The target was a 3'-5' exonuclease from Bacillales.

Target sequence: MKIFNGKVVCPRCDGNGLVYKSKITNLDLIIYICDECEACWKDEKIRLENFQDLTTFLESKGLTYKDAQIHDLGYEWKS

Starting antibody Fv, numbered sequentially along each chain: VH: QITLKESGPTLVKPTQTLTLTCTVSGFSLTKYSVHWIRQPPGKALEWLGVIRTVGIAYYNAAFMSRLTITKDNSKNQVVLTMNNMDPVDTATYYCARIPSLIRALAYWGQGTLVTVSS VL: DIQMTQSPSSLSASVGDRVTITCKASQDIGKEVAWYQQKPGKAPKLLIYDASNRDTGVPDRFSGSGYGTDFTFTISSLQPEDIATYFCQQYYSRRSTFGQGTKLEIK

Predicted complex (target, then binder):
């Protein structure tokens, strides 16, 4: 897992994206999302082999992008 | 060398739709997001929105109802469309880009002044 | 959306003076703040990112500090070429916002 200035670097988007922590409040669920390619992870193990696309994940929960209530929790979640 | 250049009409009548194009050089739109910012004469910068590498756009809430940002990766073009222009929308419009892992805007176009009047 | 309240709105100072400009965020935004300089008729120039880091080529007299809601931008010894308007920006949210700006004049 690559770190830049205390922020987790996305493994998918050629290292250009940063992974931020969010809460999908209408699912009461924590999710980690790349700010460039929108790969997402359900836990803090940010690896190339275990992402989903955010839209695919939301659709699996019966949500569209507009219906999801996503609250941003920031980039410095990794301790 | 990284450049961004805004182009489009400099005069628009009230109620018309503004279309501005940001033409980029020295980087790929598949690798970097592009932001739009405007500045009314003598006033503060207003962030309008961003188009992400995967083509998803995020907008300033005050403009969401009439603003669309799209892109054509093969043409190196990002397009801003703003409906129902009003004289208060008179501003210099900029496109801008972040550096790689830094989320602040390091690269700016020169800007283009758009005047909205009868 | 996250509001960035910048003060003062204008400021007049002499060459060599220490100048301080502040931004207050409407919520905790960590360190996700940038400061820009804009000279008349020009696009903004990035000076400070992540609250305290100078961009490449930015002189040492420019500095920033803060975490959470209160952020400070300082020019340690004002130079004639520093006549400009200065803006803060938050990028903590996917929907970024700017402060209203501080116009700096030299007397």
């Amino acid at each position: 897992m690559k770190i830049f200035n205390g922020k987790v670097v996305c493994p998918r988007c050629d290292g250009n994206g940063l992974v931020y922590k969010s809460k999908i409040t209408n699912l009461d669920l924590i999710i980690y999302i790349c700010d460039e390619c929108e790969a997402c992870w359900k836990d803090e193990k940010i690896r190339l082999e275990n992402f989903q696309d955010l839209t695919t994940f939301l659709e699996s929960k019966g949500l569209t992008y507009k219906d999801a209530q996503i609250h941003d929790l920031g980039y410095e979640w990794k301790s | 060398q990284i450049t961004l250049k805004e182009s489009g009409p400099t005069l628009v009548k009230p109620t018309q739709t503004l279309t501005l194009t940001c033409t980029v050089s020295g980087f790929s739109l598949t690798k970097y997001s592009v932001h739009w910012i405007r500045q009314p004469p003598g006033k503060a910068l207003e962030w309008l929105g961003v188009i992400r590498t995967v083509g998803i756009a995020y907008y300033n809430a005050a403009f969401m109802s009439r603003l669309t940002i799209t892109k054509d990766n093969s043409k190196n073009q990002v397009v801003l469309t703003m409906n129902n222009m009003d004289p208060v929308d008179t501003a210099t419009y900029y496109c801008a880009r972040i550096p790689s892992l830094i989320r602040a805007l390091a690269y700016w176009g020169q800007g283009t002044l758009v005047t909205v009047s009868s | 959306d996250i509001q960035m309240t910048q003060s003062p709105s204008s400021l007049s100072a002499s060459v060599g003076d220490r100048v301080t400009i502040t931004c207050k965020a409407s919520q905790d935004i960590g360190k996700e703040v940038a400061w820009y300089q804009q000279k008349p008729g020009k696009a903004p120039k990035l000076l400070i990112y992540d609250a305290s880091n100078r961009d490449t080529g930015v002189p040492d007299r420019f500095s920033g500090s803060g975490y959470g809601t209160d952020f400070t931008f300082t020019i340690s010894s004002l130079q004639p070429e520093d006549i400009a308007t200065y803006f803060c920006q938050q990028y903590y949210s996917r929907r970024s916002t700017f402060g209203q700006g501080t116009k700096l004049e030299i007397k």

All structures and binding outcomes here were computed predictions, and none was measured in an experiment.

The first mutant changed VH lysine 31 to histidine and VH leucine 101 to threonine. Lys31 had formed a salt bridge with target Asp14, and Leu101 had rested against target Phe4, Val9, Asn16 and Leu18. Predicted affinity for the target worsened sharply. The antibody could not be placed reliably, and the loss of either charge or hydrophobic bulk may have been responsible.

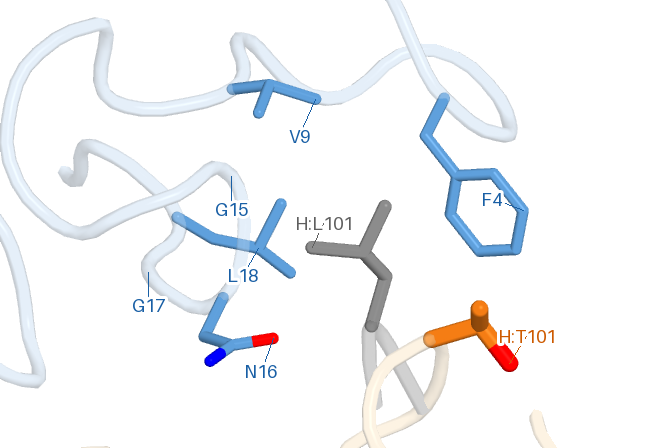
VH leucine 101 to threonine, overlaid on the parent pose near target Phe4, Val9 and Leu18, with the old side chain gray, the new orange and the target blue. These views use one predicted model apiece and draw its polar contacts as dashes; the discussion ignores those that don't recur across predictions.

Next came VH valine 54 to threonine with VH tyrosine 58 to methionine. Val54 had touched target Cys37, while Tyr58 had hydrogen-bonded to target Glu38 and Tyr65. The predicted outcome was essentially no change in affinity. Thr54 still touched Cys37, and Met58 made no lasting contact. A new salt bridge from VH Arg52 to Glu38 may have compensated.

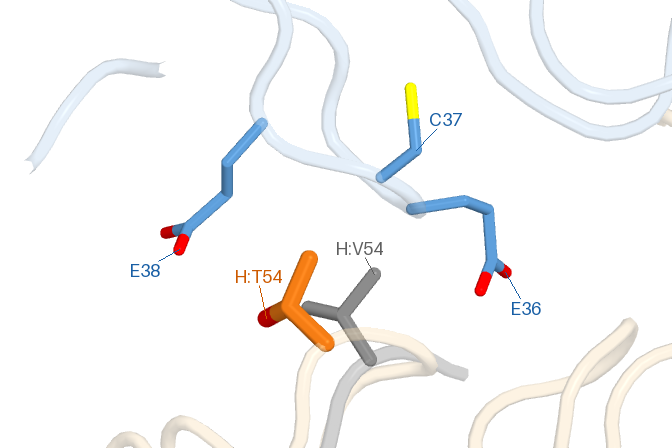
VH valine 54 to threonine, beside target Glu36, Cys37 and Glu38.

VH arginine 103 to histidine replaced a side chain that had paired with target Asp35, lain against Leu18 and hydrogen-bonded to the Asn16 backbone. With this substitution, contact with the target was expected to weaken greatly. No dependable pose emerged. Histidine, shorter and mostly uncharged, probably could not span those partners.

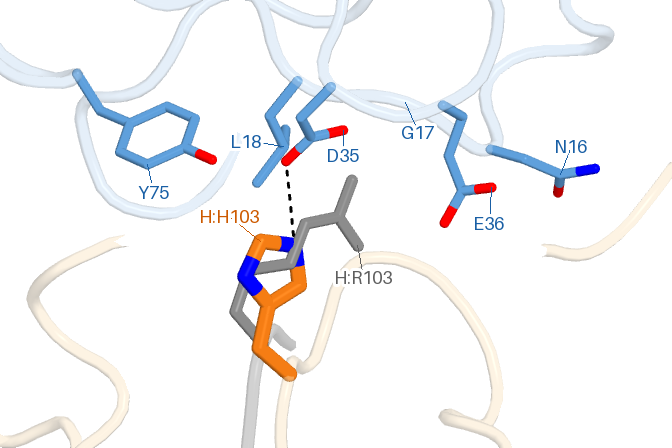
VH arginine 103 to histidine, near target Asn16, Leu18 and Asp35.

VH leucine 101 to isoleucine altered the residue on the target's Phe4, Val9 and Leu18 patch. Predicted affinity worsened, and the binding pose was uncertain. Since these side chains are isomers, shape was the likely cause: isoleucine branches at the beta carbon, right beside the backbone.

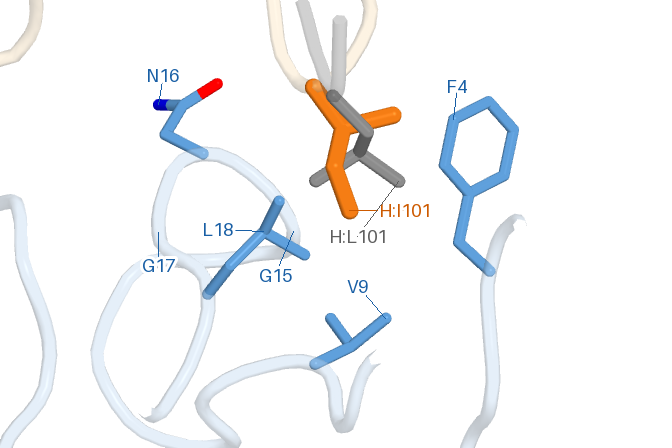
VH leucine 101 to isoleucine, near target Phe4, Val9 and Leu18.

VH arginine 52 to lysine changed a residue that had touched target Asp35 and hydrogen-bonded to its backbone. The prediction was no appreciable change in affinity. Lys52 formed a salt bridge with target Glu38 instead, suggesting that this acidic stretch could accommodate a positive charge in more than one way.

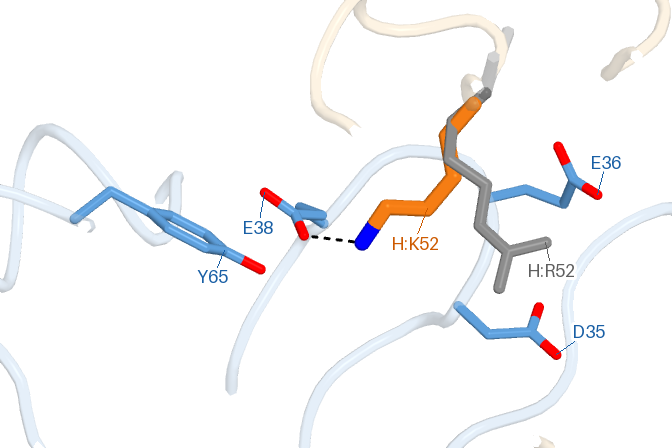
VH arginine 52 to lysine, near target Asp35, Glu36 and Glu38.

VL tyrosine 92 to phenylalanine removed a hydroxyl that had hydrogen-bonded to the backbone of target Asp72 and Leu73. Contact with the target was expected to strengthen greatly, and this mutant became the parent sequence. The ring still lay against target Leu73 and Gly74, while VL Lys31 and Asp50 gained hydrogen bonds to target Asn5. Perhaps the hydroxyl had cost more to bury than its bonds repaid.

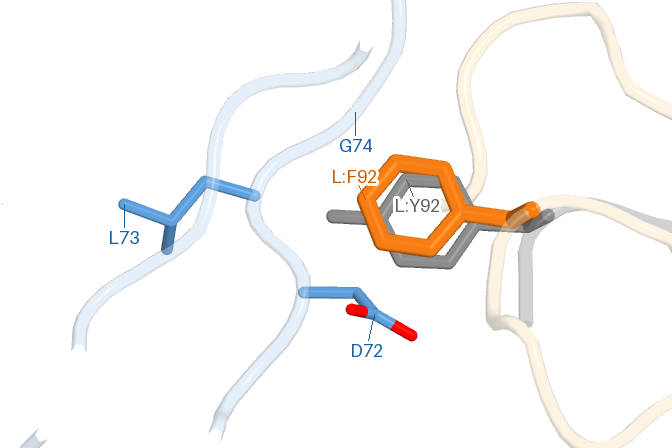
VL tyrosine 92 to phenylalanine, beside target Asp72, Leu73 and Gly74.

On that parent, VH arginine 52 to lysine was combined with VH isoleucine 56 to arginine. Arg52 had contacted target Asp35 and Glu38, and Ile56 had touched target Tyr65. Predicted affinity improved, and both substitutions entered the parent sequence. Lys52 stayed on Asp35, while Arg56 kept the Tyr65 contact and took over the salt bridge to Glu38. Because Lys52 alone had been neutral in the earlier parent, Arg56 was the likelier contributor.

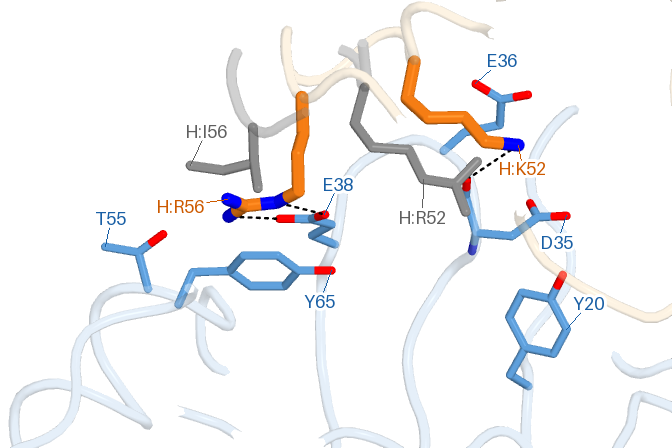
VH arginine 52 to lysine and isoleucine 56 to arginine, near target Asp35, Glu38 and Tyr65.

VL glutamate 32 to arginine reversed a charge that had paired with target Lys7 but also sat near target Glu76. The predicted outcome was a large loss of affinity. No reliable pose was obtained, though turning attraction to Lys7 into repulsion was a plausible cause.

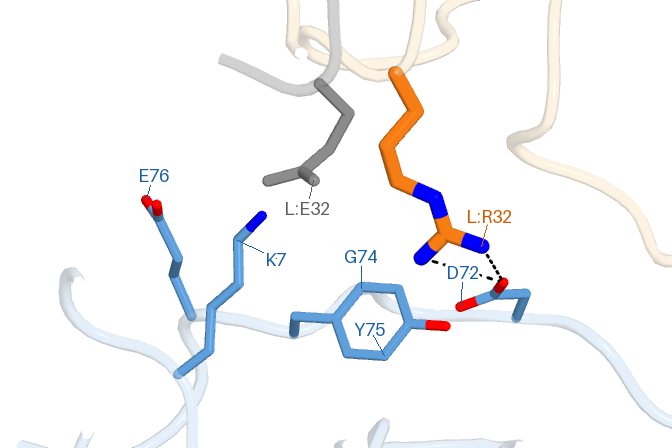
VL glutamate 32 to arginine, near target Lys7, Tyr75 and Glu76.

VH valine 54 to proline replaced a residue that had touched target Cys37 and Glu38 and shared a backbone hydrogen bond with Glu36. Contact with the target was expected to persist about unchanged. Proline kept the packing but, lacking an amide hydrogen, lost the bond. A new backbone bond between VH Thr53 and Glu36 may have made up for it.

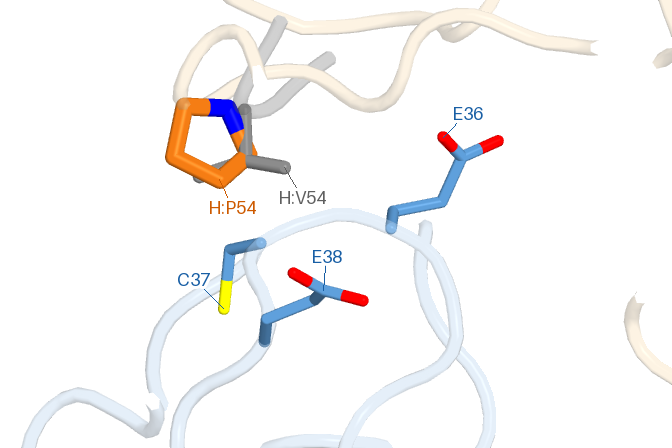
VH valine 54 to proline, beside target Glu36, Cys37 and Glu38.

VH leucine 101 to phenylalanine enlarged the side chain that had met target Phe4, Val9, Gly15 and Asn16. Predicted affinity was maintained. The ring still reached Phe4, Val9 and Gly15, so the patch apparently accepted a larger hydrophobic residue without a beta branch.

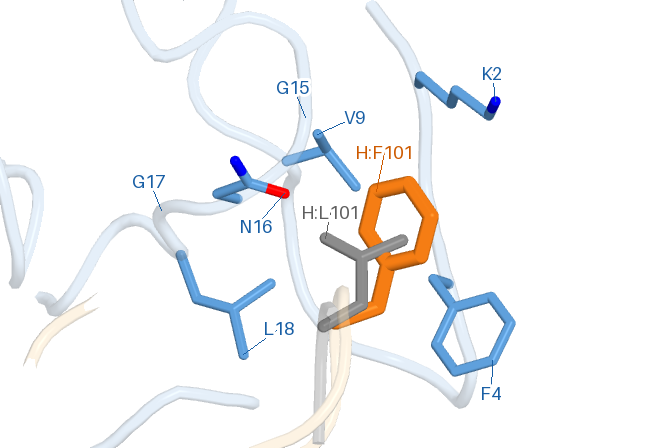
VH leucine 101 to phenylalanine, near target Phe4, Val9 and Gly15.

Another mutant joined VH arginine 56 to tyrosine with VH leucine 101 to threonine. Arg56 had engaged target Glu38 and Tyr65, and Leu101 the patch around target Phe4. A large loss of affinity was predicted. Tyr56 found no stable partner, and Thr101 touched target Phe4, Gly15 and Leu18 but no longer Val9. The missing salt bridge and the smaller, more polar residue could both have contributed.

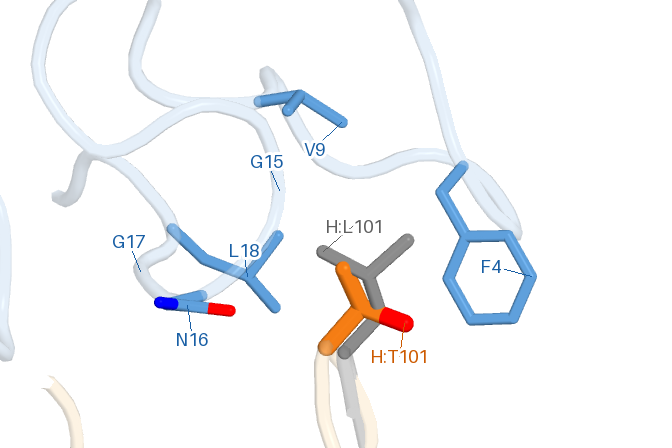
VH leucine 101 to threonine, near target Phe4, Gly15 and Leu18.

VH valine 54 to aspartate was paired with VL lysine 31 to arginine. Val54 had lain against target Cys37 and Glu38, while Lys31 had bonded to target Asn5 and Glu76. With both applied, contact with the target was expected to weaken greatly. Arg31 kept the Glu76 salt bridge but lost Asn5, and Asp54 sat close to Glu38, where like charges probably repelled.

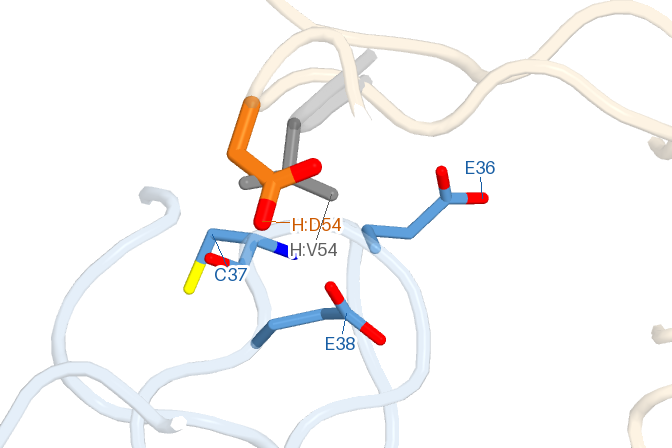
VH valine 54 to aspartate, beside target Cys37 and Glu38.

VH threonine 53 to serine came with VH leucine 101 to glycine. Thr53 had hydrogen-bonded to target Glu36, and Leu101 had covered target Phe4 and Val9. Predicted affinity worsened. Ser53 preserved the Glu36 bonds, whereas Gly101 only grazed the patch, making lost hydrophobic packing the likelier explanation.

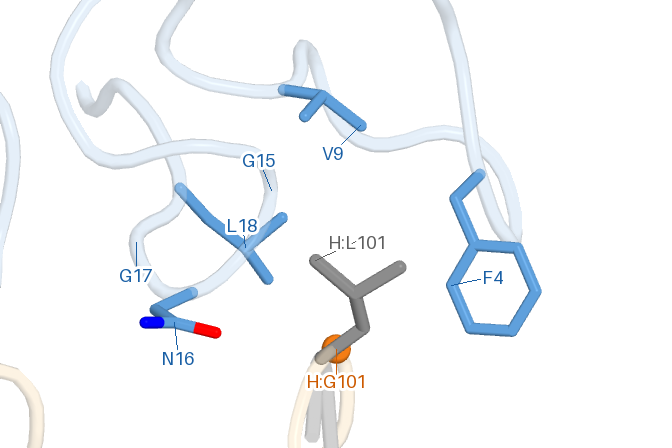
VH leucine 101 to glycine, near target Phe4, Val9 and Leu18.

The next mutant changed VH serine 33 to isoleucine and VH arginine 103 to glycine. Ser33 had hydrogen-bonded to target Glu36, and Arg103 had linked target Asn16, Leu18 and Asp35. The predicted outcome was a large loss of affinity. The complex could not be modelled with confidence, perhaps because neither replacement could supply the former polar interactions.

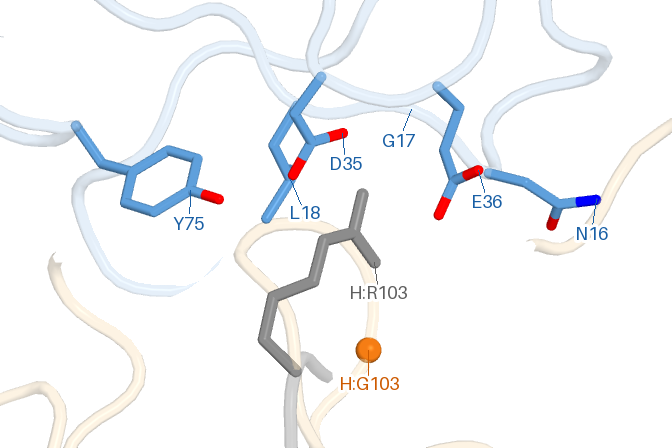
VH arginine 103 to glycine, overlaid on the parent pose near target Asn16, Leu18 and Asp35.

VL glycine 30 to tyrosine accompanied VL lysine 31 to arginine. Gly30 had only brushed target Glu76, while Lys31 had engaged both Glu76 and Asn5. Contact with the target was expected to stay much the same. Tyr30 skimmed target Leu73, and Arg31 retained the Glu76 salt bridge. This tolerance of Arg31 pointed toward VH Asp54 as the cause of their earlier joint loss.

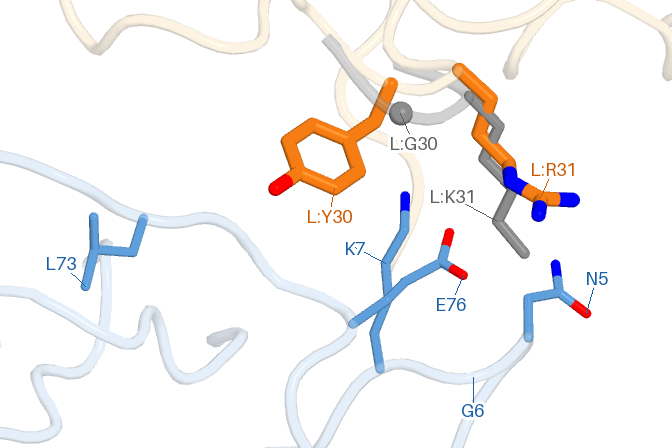
VL glycine 30 to tyrosine and lysine 31 to arginine, near target Asn5, Leu73 and Glu76.

VH valine 54 to tyrosine was tried with VL glutamate 32 to valine. Val54 had contacted target Glu36 through Glu38, and Glu32 had paired with target Lys7. Predicted affinity worsened sharply. Tyr54 kept only target Cys37, and Val32 only target Tyr75. Losing the Lys7 salt bridge was a likely cost, although tyrosine's bulk may also have mattered.

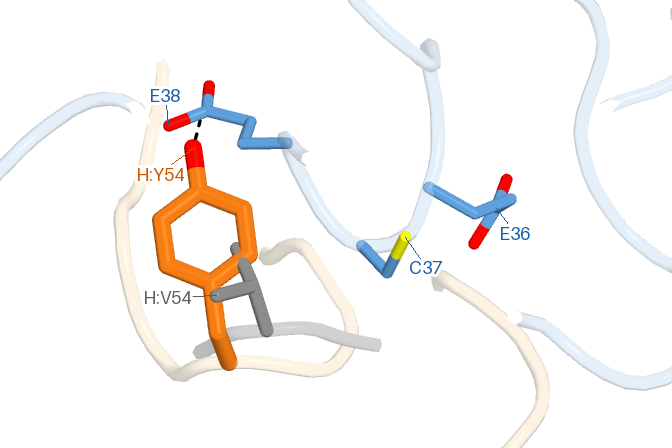
VH valine 54 to tyrosine, beside target Glu36, Cys37 and Glu38.

VH threonine 53 to arginine lengthened a residue that had hydrogen-bonded to target Glu36. A loss of affinity was predicted. Arg53 reached target Asp14 and the Cys13 backbone, but both it and VH Val54 lost their hydrogen bonds to Glu36. The new salt bridge apparently did not repay that disruption.

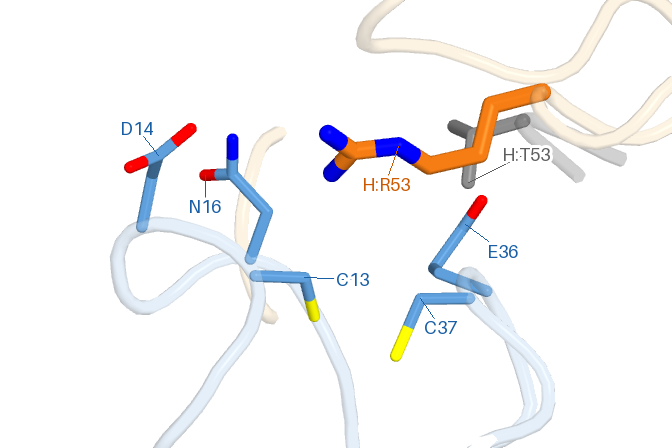
VH threonine 53 to arginine, near target Cys13, Asp14 and Glu36.

VH serine 100 to glycine was combined with VL serine 93 to arginine. Ser100 had hydrogen-bonded to target Asn16, and Ser93 had scarcely reached target Tyr20. Contact with the target was expected to strengthen, and both substitutions were kept. Gly100 gave up the hydrogen bond, while Arg93 lay against target Tyr75 and formed a salt bridge with Asp72. That pairing plausibly helped, but neither substitution was tested alone.

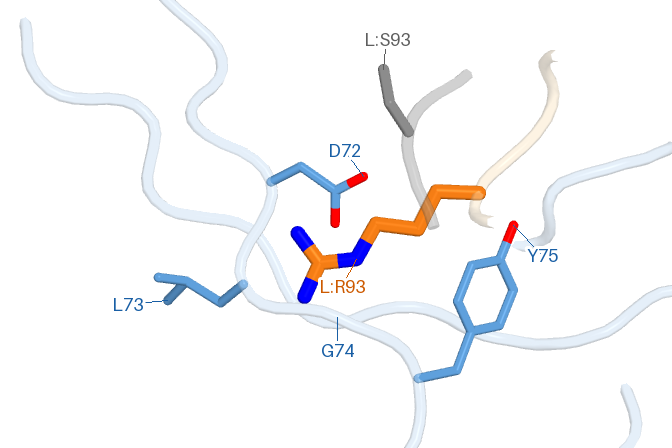
VL serine 93 to arginine, near target Asp72 and Tyr75.

This mutant was the best overall, with a confidently modelled interface and predicted binding far better than at the start. It carried VH Lys52, Arg56 and Gly100 together with VL Phe92 and Arg93.

Final sequence: VH: QITLKESGPTLVKPTQTLTLTCTVSGFSLTKYSVHWIRQPPGKALEWLGVIKTVGRAYYNAAFMSRLTITKDNSKNQVVLTMNNMDPVDTATYYCARIPGLIRALAYWGQGTLVTVSS VL: DIQMTQSPSSLSASVGDRVTITCKASQDIGKEVAWYQQKPGKAPKLLIYDASNRDTGVPDRFSGSGYGTDFTFTISSLQPEDIATYFCQQYFRRRSTFGQGTKLEIK

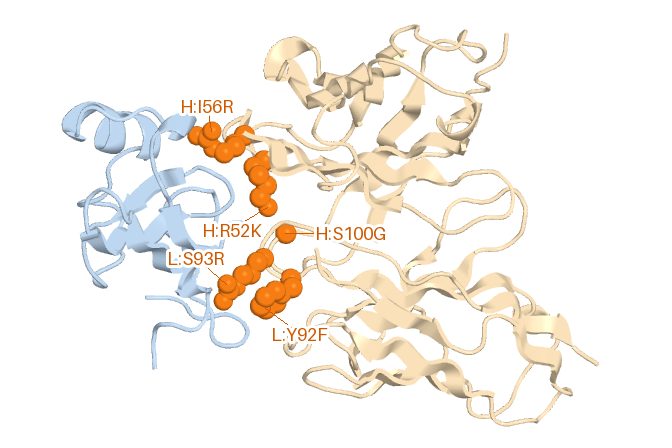
The final complex, with the target pale blue, the binder pale orange and the side chains that differ from the start as orange spheres.

Overall, the predictions favored positive side chains facing the target's acidic residues: VH Arg103 at Asp35, VH Arg56 at Glu38, lysine or arginine at VH 52 nearby, and VL Arg93 alongside VL Arg94 at Asp72. VH Lys31 also paired with target Asp14, though its contribution was never isolated. Target Lys7 called for the opposite charge, glutamate at VL 32. For packing, they favored leucine or phenylalanine at VH 101 against target Phe4 and Val9, and phenylalanine over tyrosine at VL 92 against target Leu73 and Gly74. Compact residues at VH 33, 53 and 54 appeared to suit the hydrogen bonding around target Glu36.

The predictions argued against shortening VH Arg103, putting arginine at VH 53 or VL 32, and placing a beta-branched residue at VH 101. Paired substitutions also cautioned, less directly, against glycine at VH 101 and an acidic residue at VH 54.